# Mutating an antibody against a Paenibacillus YdeI/OmpD-associated protein

The target is the bacteriocin-protection, YdeI or OmpD-associated protein from Paenibacillus, or one domain of it: MDYDSFKIDSVIEQRLQEERQVYENFLAFPVLYKRVRIDTIQSNKNQLEVFKSRLDKFIINTKENKMYGQWHDHGRLLDYQ

The starting antibody Fv, numbered sequentially along each chain: VH: QVQLQQSGAELVRPGTSVKISCKASGYTFTSHSIGWVKQRPGHGLEWIGDILPRNGNTNYNEKFKGKATLTADTSSSTAYMQLSSLTSEDSAVYFCATGDGSDEYWGQGTTLTVSS VL: DIQMTQSSSSFSVSLGDRTTITCKASEDIQKYLAWFQQKPGNAPRLLISGASTLETGVPSRFSGSGSGKDYTLSITSLQTEDVATYYCQQYSDWPPTFGGGTKLEIK

The two are predicted to dock like this:
């Protein structure tokens, strides 16, 4: 089942909550999509320019209520709550 | 069983437009994005873009913005790609594909030849 | 865009041998990597996703590995039906991008 909780980096969560439209759209996206996008952003936390670039892209698309990219991972990230 | 059936081969003149269809069956059409891929001999595979039929949202590879237009008709479970202002560089095999999980399905390909 | 490089464009390999195809990404792709098999006249067939997970119906002689920027597809006990071109694809960031392909031939 779900053995670990998926945790969102605090910088990412702060950015998501800065604008109501972004946060509302984010909450409505499928759970797997959100977790895959966030995983590909926060896994690069130590590469500041990659982290910022990917986060900016995610915020911009989320504001426009758009999902992007392929986001399946064999259900691995769905095993979290 | 899931199936993506593409329209037939096209032979067209430069400067015209063409519309390629991808008819889906065997799954809930509105639930999964349909992607489009270009393959030229010796040039490998290029992702053109995708569309989510439920709401019509599209993502385009910047390389194909202005060249390709993706649409979907949910009543016929058919996705379309229109290619405009055709040149010989657009001659290729084009595939549609769907799947967001461990299962991925591809159309049979549509060969486009742009010849003066 | 993330560049995907397959350094070998073709291999000739003996039946029953093991072969390894490599793929390098221009940045860390966090194992969001797929391998496709394509035979002439056919659409690509997904073999492996998540760098190492075999898709349903793919023979166990195929395996994938790698992390960060460097990934490999291994085929053990090569069979005649394995003659194809193999592509890697990253799906870590938009747009998805493919390697240039590696054609596998049996001598």
């Amino acid at each position: 089942m779900d053995y670990d909780s998926f945790k969102i980096d605090s910088v990412i969560e702060q950015r998501l909550q800065e604008e109501r439209q972004v946060y509302e759209n984010f909450l409505a996206f499928p759970v797997l999509y959100k977790r895959v996008r966030i995983d590909t952003i926060q896994s690069n936390k130590n590469q500041l320019e990659v982290f910022k670039s990917r986060l900016d892209k995610f915020i911009i698309n989320t504001k426009e209520n758009k999902m992007y990219g392929q986001w399946h991972d064999h259900g691995r990230l769905l095993d979290y709550q | 069983q899931v199936q993506l059936q593409q329209s037939g081969a096209e032979l067209v003149r430069p400067g015209t437009s063409v519309k390629i269809s991808c008819k889906a069956s065997g799954y809930t059409f509105t639930s999964h994005s349909i992607g489009w891929v270009k393959q030229r001999p010796g040039h490998g595979l290029e992702w053109i873009g995708d569309i989510l039929p439920r709401n019509g949202n599209t993502n385009y590879n910047e390389k194909f913005k202005g060249k390709a237009t993706l649409t979907a008709d949910t009543s016929s479970s058919t996705a379309y790609m229109q290619l405009s202002s055709l040149t010989s560089e657009d001659s290729a095999v084009y595939f549609c594909a769907t799947g967001d999980g461990s299962d991925e399905y591809w159309g049979q390909g549509t060969t486009l030849t742009v010849s003066s | 865009d993330i560049q995907m490089t397959q350094s070998s464009s073709s291999f000739s390999v003996s039946l029953g041998d093991r072969t390894t195809i490599t793929c390098k990404a221009s940045e860390d792709i966090q194992k969001y990597l797929a391998w496709f098999q394509q035979k002439p006249g056919n659409a690509p067939r997904l073999l492996i996703s998540g760098a190492s997970t075999l898709e349903t119906g793919v023979p166990s002689r195929f395996s994938g590995s790698g992390s960060g920027k460097d990934y490999t597809l291994s085929i053990t006990s090569l069979q005649t039906e394995d003659v194809a071109t193999y592509y890697c694809q990253q799906y870590s960031d938009w747009p998805p991008t493919f390697g240039g392909g590696t054609k596998l031939e049996i001598k």

The structures and binding effects below come from computer prediction, so they are plausible estimates and have not been measured.

1. Light-chain E27P, in CDR-L1, is predicted to bind worse than the starting design. Glu27 forms a salt bridge with Arg54 on a target helix, while the mutant has no reliable binding pose. Proline removes the negative charge and restricts the loop backbone, and either could explain the loss. Glu27 stays.

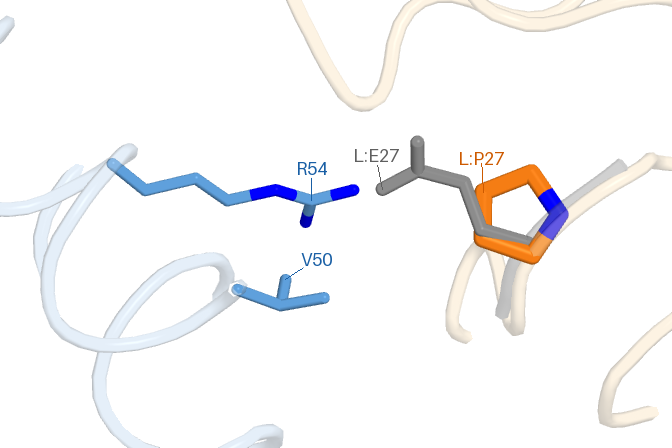
Light-chain E27P, overlaid on the earlier pose near target Val50 and Arg54, with the old side chain gray, the new one orange and target residues blue. Throughout, dashed lines are the polar contacts of just the one model drawn; the discussion ignores those that don't recur across predictions.

2. Heavy-chain S102L and light-chain S92A together give a predicted gain. Heavy-chain position 102, in CDR-H3, only grazes target His72 and His74 with either side chain. In CDR-L3, Ala92 gives up serine's hydrogen bond to target Arg54 and lightly touches Arg37, Thr40 and Arg54. Meanwhile, the light-chain Asp28 backbone picks up a bond to Arg54, and light-chain Tyr32 packs against target Asp39. CDR-L1 may fit more closely, though neither mutation can be credited alone. Both are carried forward.

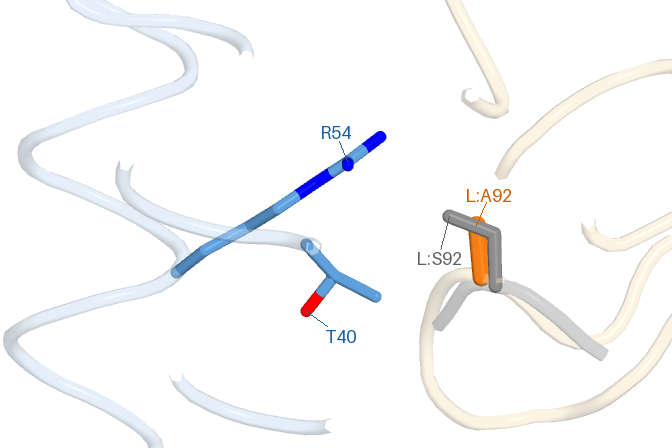
Light-chain S92A beside target Thr40 and Arg54.

3. With heavy-chain D100L and light-chain Q30R, predicted affinity decreases sharply. Heavy-chain Asp100 makes only faint contact with target His72, whereas light-chain Gln30 rests on target Ser43 and hydrogen-bonds to Asn44 and Arg54. The mutant cannot be placed with confidence, so its contacts are unknown. Putting a positive charge near Arg54 may hurt, as may replacing a charged CDR-H3 residue with a hydrophobic one. Both mutations are dropped.

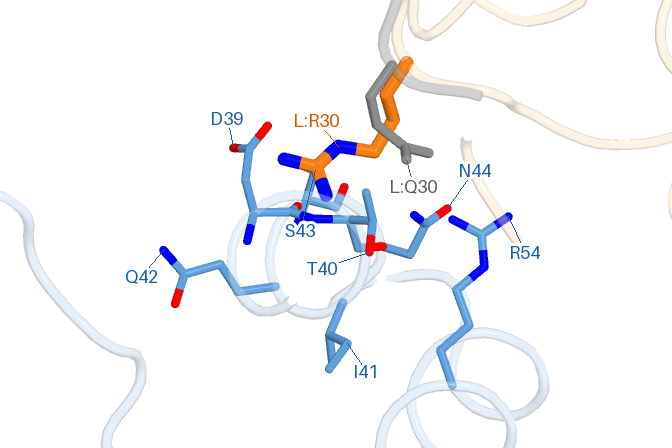
Light-chain Q30R, overlaid on the earlier pose, with target Asp39 through Asn44 and Arg54.

4. Heavy-chain D103T outperforms the best design so far in silico. Asp103, in CDR-H3, has no consistent contact with the target, and threonine just brushes target Gln70. Light-chain Glu55 even loses its hydrogen bond to target His74, so the contacts do not explain the gain. A neutral residue may simply be easier to accommodate at the edge of the interface. Thr103 is kept.

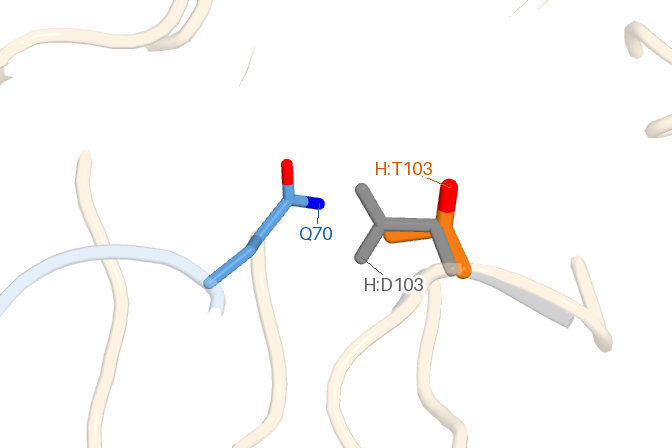
Heavy-chain D103T near target Gln70.

5. The modelled interface deteriorates with heavy-chain N59Y and light-chain P96L. In CDR-H2, Asn59 hydrogen-bonds to the backbone of target Met67 and packs against Tyr68. Tyrosine keeps the Tyr68 contact but bonds to and leans on target Asn61 instead. In CDR-L3, Leu96 presses more closely on target Gln70 than proline does, while light-chain Gln89 loses its bond to that residue. The added bulk apparently fails to repay the lost polar contacts, and neither mutation is retained.

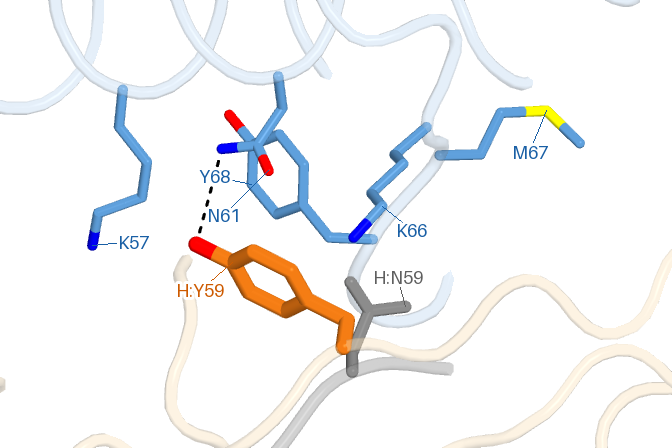
Heavy-chain N59Y among target Lys57, Asn61, Lys66, Met67 and Tyr68.

6. Combining heavy-chain T103I with light-chain Y91A brings a predicted loss. Heavy-chain Ile103 skims target Gln70 just as threonine does, and Ala91 in CDR-L3 still packs against Gln70, so the contacts reveal little. Removing an aromatic ring could leave a gap, and isoleucine lacks threonine's hydroxyl, but the two effects cannot be separated. Thr103 and Tyr91 remain.

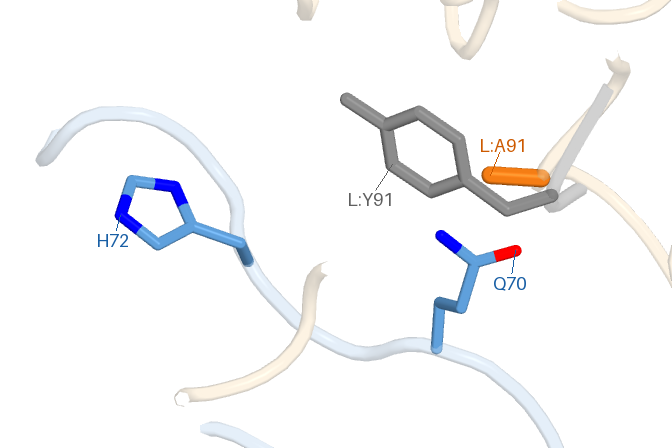
Light-chain Y91A with target Gln70 and His72.

7. Light-chain E55Q, in CDR-L2, underperforms in silico. Both side chains make only marginal contact with target His74, and the differences appear elsewhere. Heavy-chain Asn59 no longer packs on target Tyr68, light-chain Gln30 loses its bond to target Arg54, and the light-chain Ala92 backbone loses its bond to target Thr40. The negative charge may help position the antibody, although the local contacts do not show how. Glu55 stays.

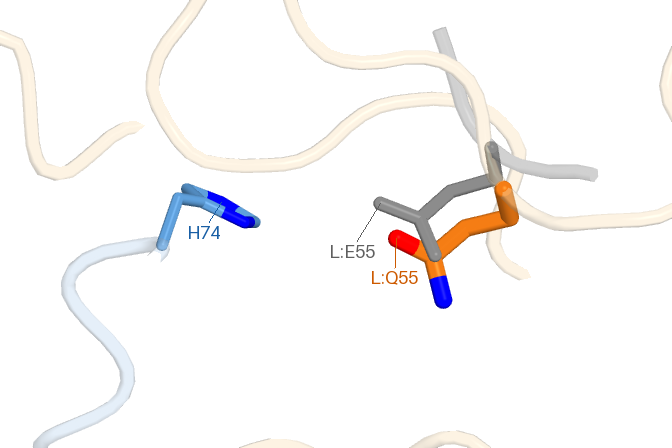
Light-chain E55Q next to target His74.

8. Predicted affinity decreases with heavy-chain G101L. Gly101 lets CDR-H3 form a backbone-to-backbone hydrogen bond with target Trp71. Leucine bonds through its backbone to target Gln70 instead and packs against His72, while its neighbor, heavy-chain Leu102, loses that His72 contact. The bonds from light-chain Gln89 to target Gln70 and from light-chain Ala92 to target Thr40 also disappear. Such close backbone pairing probably leaves little room for a large side chain, and glycine is retained.

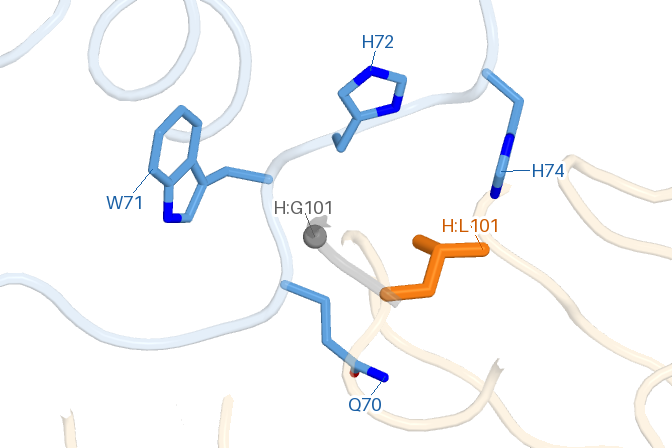
Heavy-chain G101L with target Gln70, Trp71, His72 and His74.

9. Heavy-chain L102I paired with light-chain Y32F produces a large predicted loss. Heavy-chain Ile102 packs on target His72 as leucine does. In CDR-L1, Phe32 still lies against target Val36 and Thr40 and now meets Asp73, but it lacks tyrosine's hydrogen bonds to Asp39 and Arg76. The light-chain Ala92 backbone gains a bond to target Arg37, and light-chain Gln89 loses its bond to target Gln70. The missing hydroxyl is the likeliest cause, though Y32F is not tested alone. Both mutations are discarded.

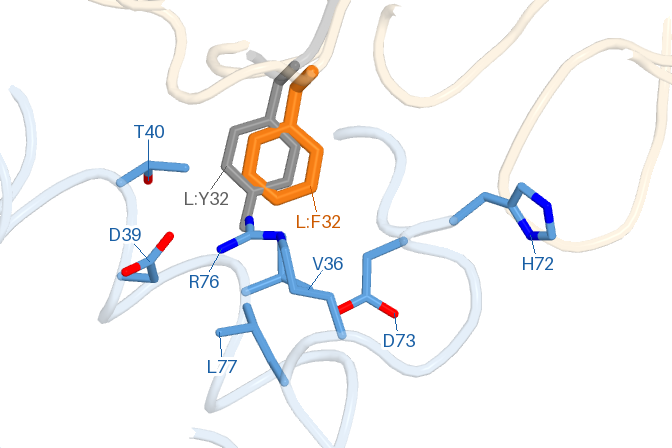
Light-chain Y32F surrounded by target Val36, Asp39, Thr40, His72, Asp73, Arg76 and Leu77.

10. The light-chain A92D mutant is predicted to bind much worse. Ala92 sits close enough to a target helix for its backbone to hydrogen-bond with Thr40, and with aspartate no dependable pose emerges. Although target Arg54 is nearby, a carboxylate may be too large or too costly to strip of water in this spot. Alanine stays.

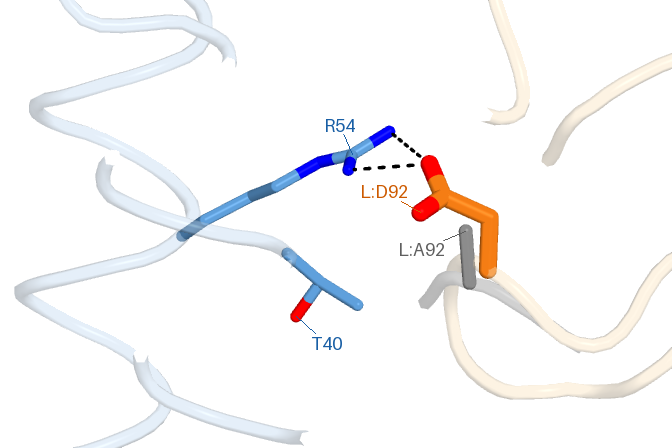
Light-chain A92D near target Thr40 and Arg54.

11. With heavy-chain N59H, the modelled interface deteriorates markedly. Histidine packs against target Met67 and Tyr68 and hydrogen-bonds to Asn61, but gives up asparagine's bond to the Met67 backbone. Tyrosine makes the same exchange of bonds in mutant 5. This suggests that a compact amide suits the target's loop better than a ring does, so Asn59 is kept.

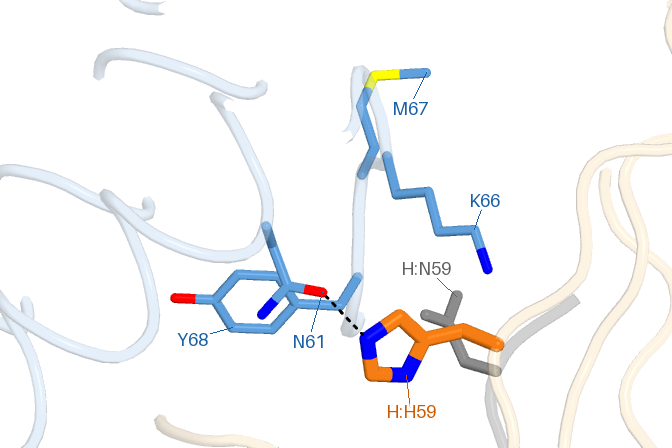
Heavy-chain N59H with target Asn61, Lys66, Met67 and Tyr68.

12. Light-chain Q30R, this time alone, results in a predicted loss. Arginine keeps the packing on target Ser43 and adds a salt bridge with Asp39 and a backbone hydrogen bond to Arg76. Heavy-chain Asp100 and light-chain Tyr91 gain bonds to target His72, and light-chain Pro96 packs on target Gln70. However, target Arg54 loses its bonds to both light-chain Gln30 and the light-chain Asp28 backbone. Holding Arg54 appears to matter more than the new contacts, and Gln30 remains.

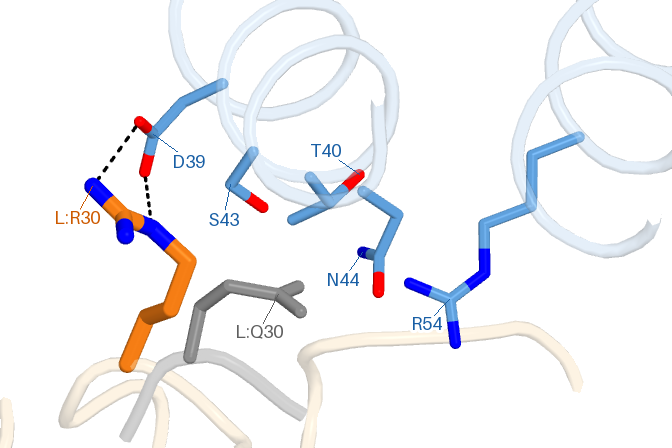
Light-chain Q30R among target Asp39, Thr40, Ser43, Asn44 and Arg54.

13. Heavy-chain N57L, in CDR-H2, is predicted to bind worse than the best design so far. Asparagine and leucine both pack against target Lys66, so the contacts offer no explanation. A polar amide may be more comfortable than a hydrophobic group beside this charged loop residue. The mutation is not kept.

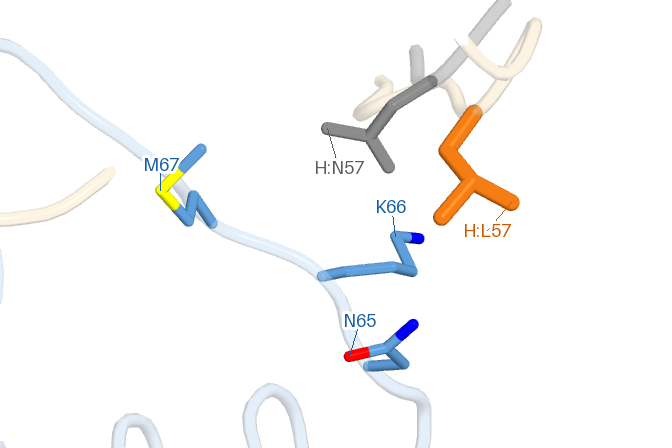
Heavy-chain N57L beside target Asn65, Lys66 and Met67.

14. The mutant carrying heavy-chain N57P and light-chain Y91G underperforms badly in silico. Heavy-chain Asn57 packs on target Lys66 and light-chain Tyr91 on target Gln70, but after the change the pose is too uncertain to read. Proline could distort CDR-H2, while glycine removes a ring and loosens CDR-L3. Either or both may be responsible, and both are dropped.

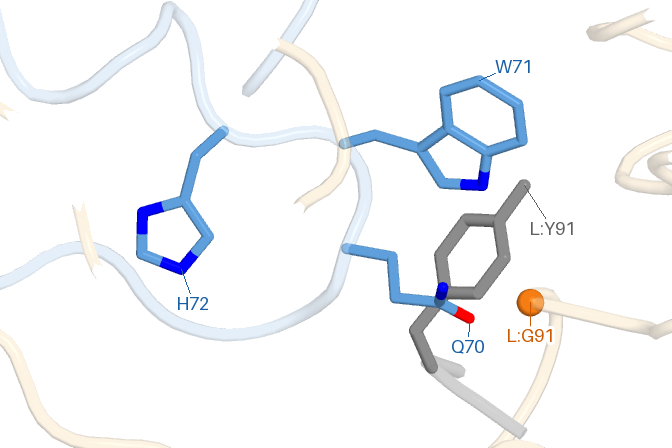
Light-chain Y91G with target Gln70, Trp71 and His72.

15. Predicted affinity increases with heavy-chain L102S, which restores the starting residue. Serine packs against target His72 as leucine does, and light-chain Tyr91 gains a hydrogen bond to the His72 backbone. The smaller side chain may let the loops settle closer. The result also hints that S92A drove the gain in mutant 2, although Thr103 has been added since. Ser102 is carried forward.

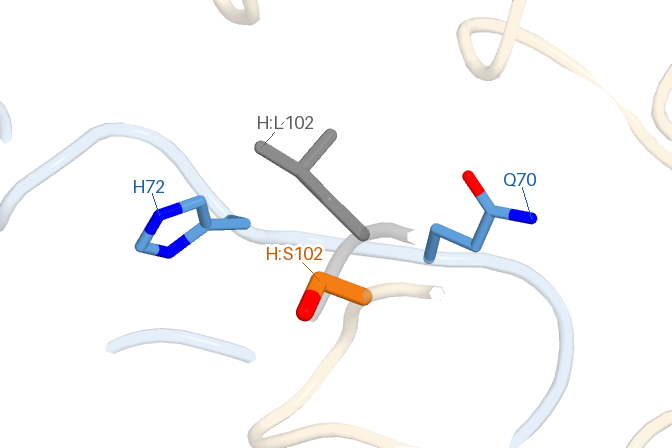
Heavy-chain L102S near target Gln70 and His72.

16. Light-chain D28H together with light-chain W94S gives a predicted loss. In CDR-L1, His28 lacks the backbone bond to target Arg54 and only grazes Asn44, Gln47 and Arg54. In CDR-L3, Ser94 keeps tryptophan's backbone bond to target Lys57 and its packing on Tyr68, but no longer covers Gly69. The antibody also shifts. Heavy-chain Asn57 leaves target Asn65 and Lys66, and heavy-chain Gly101 pairs with target Gly75 in place of Trp71. New packing of light-chain Glu27 on target Val50 and light-chain Ala34 on target His74 apparently does not compensate. The cost cannot be assigned to either mutation, and neither is kept.

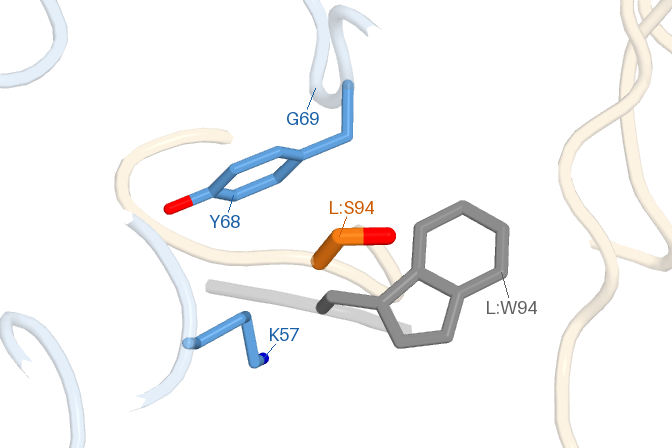
Light-chain W94S with target Lys57, Tyr68 and Gly69.

The best design overall is mutant 15, which differs from the start only by heavy-chain D103T and light-chain S92A. It is predicted to bind far better than the starting antibody, and its interface is modelled with moderate confidence.

Its sequence is: VH: QVQLQQSGAELVRPGTSVKISCKASGYTFTSHSIGWVKQRPGHGLEWIGDILPRNGNTNYNEKFKGKATLTADTSSSTAYMQLSSLTSEDSAVYFCATGDGSTEYWGQGTTLTVSS VL: DIQMTQSSSSFSVSLGDRTTITCKASEDIQKYLAWFQQKPGNAPRLLISGASTLETGVPSRFSGSGSGKDYTLSITSLQTEDVATYYCQQYADWPPTFGGGTKLEIK

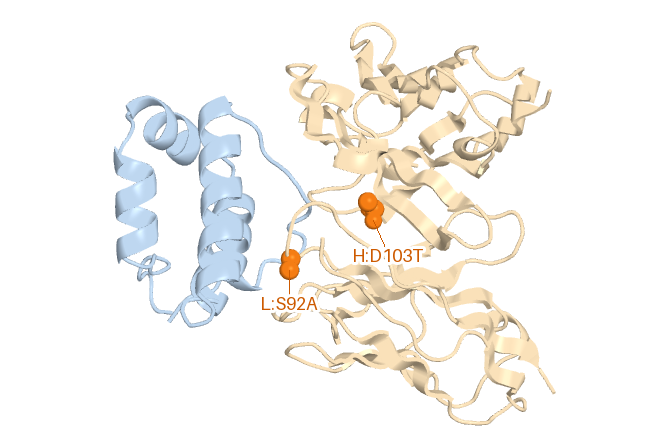
The final complex, with the target pale blue, the antibody pale orange and the side chains that differ from the start as orange spheres.

Against the target's helices, the predictions favor acidic and polar light-chain residues. Glu27 and Asp93 pair with target Arg54 and Lys57, while Gln30 and the Asp28 backbone also hold Arg54. Light-chain Tyr32 supplies a ring for target Val36 and Thr40 and a hydroxyl for Asp39 and Arg76. Light-chain position 92 seems to suit a small, neutral residue such as alanine.

Along the target loop from Asn65 to His74, the predictions favor compact heavy-chain residues: asparagine at 57 and 59, glycine at 101, serine at 102 and threonine at 103. They also support keeping light-chain Glu55 near target His74 and, less certainly, the light-chain rings of Tyr91 and Trp94 over target Gln70 and Tyr68.

The changes to avoid, by these predictions, are bulky replacements at heavy-chain 57, 59, 101 and 102, and proline at 27, arginine at 30 or aspartate at 92 in the light chain. Extra contacts tend not to pay when they displace the hydrogen bonds to Arg54 or to the backbone of the target's loop.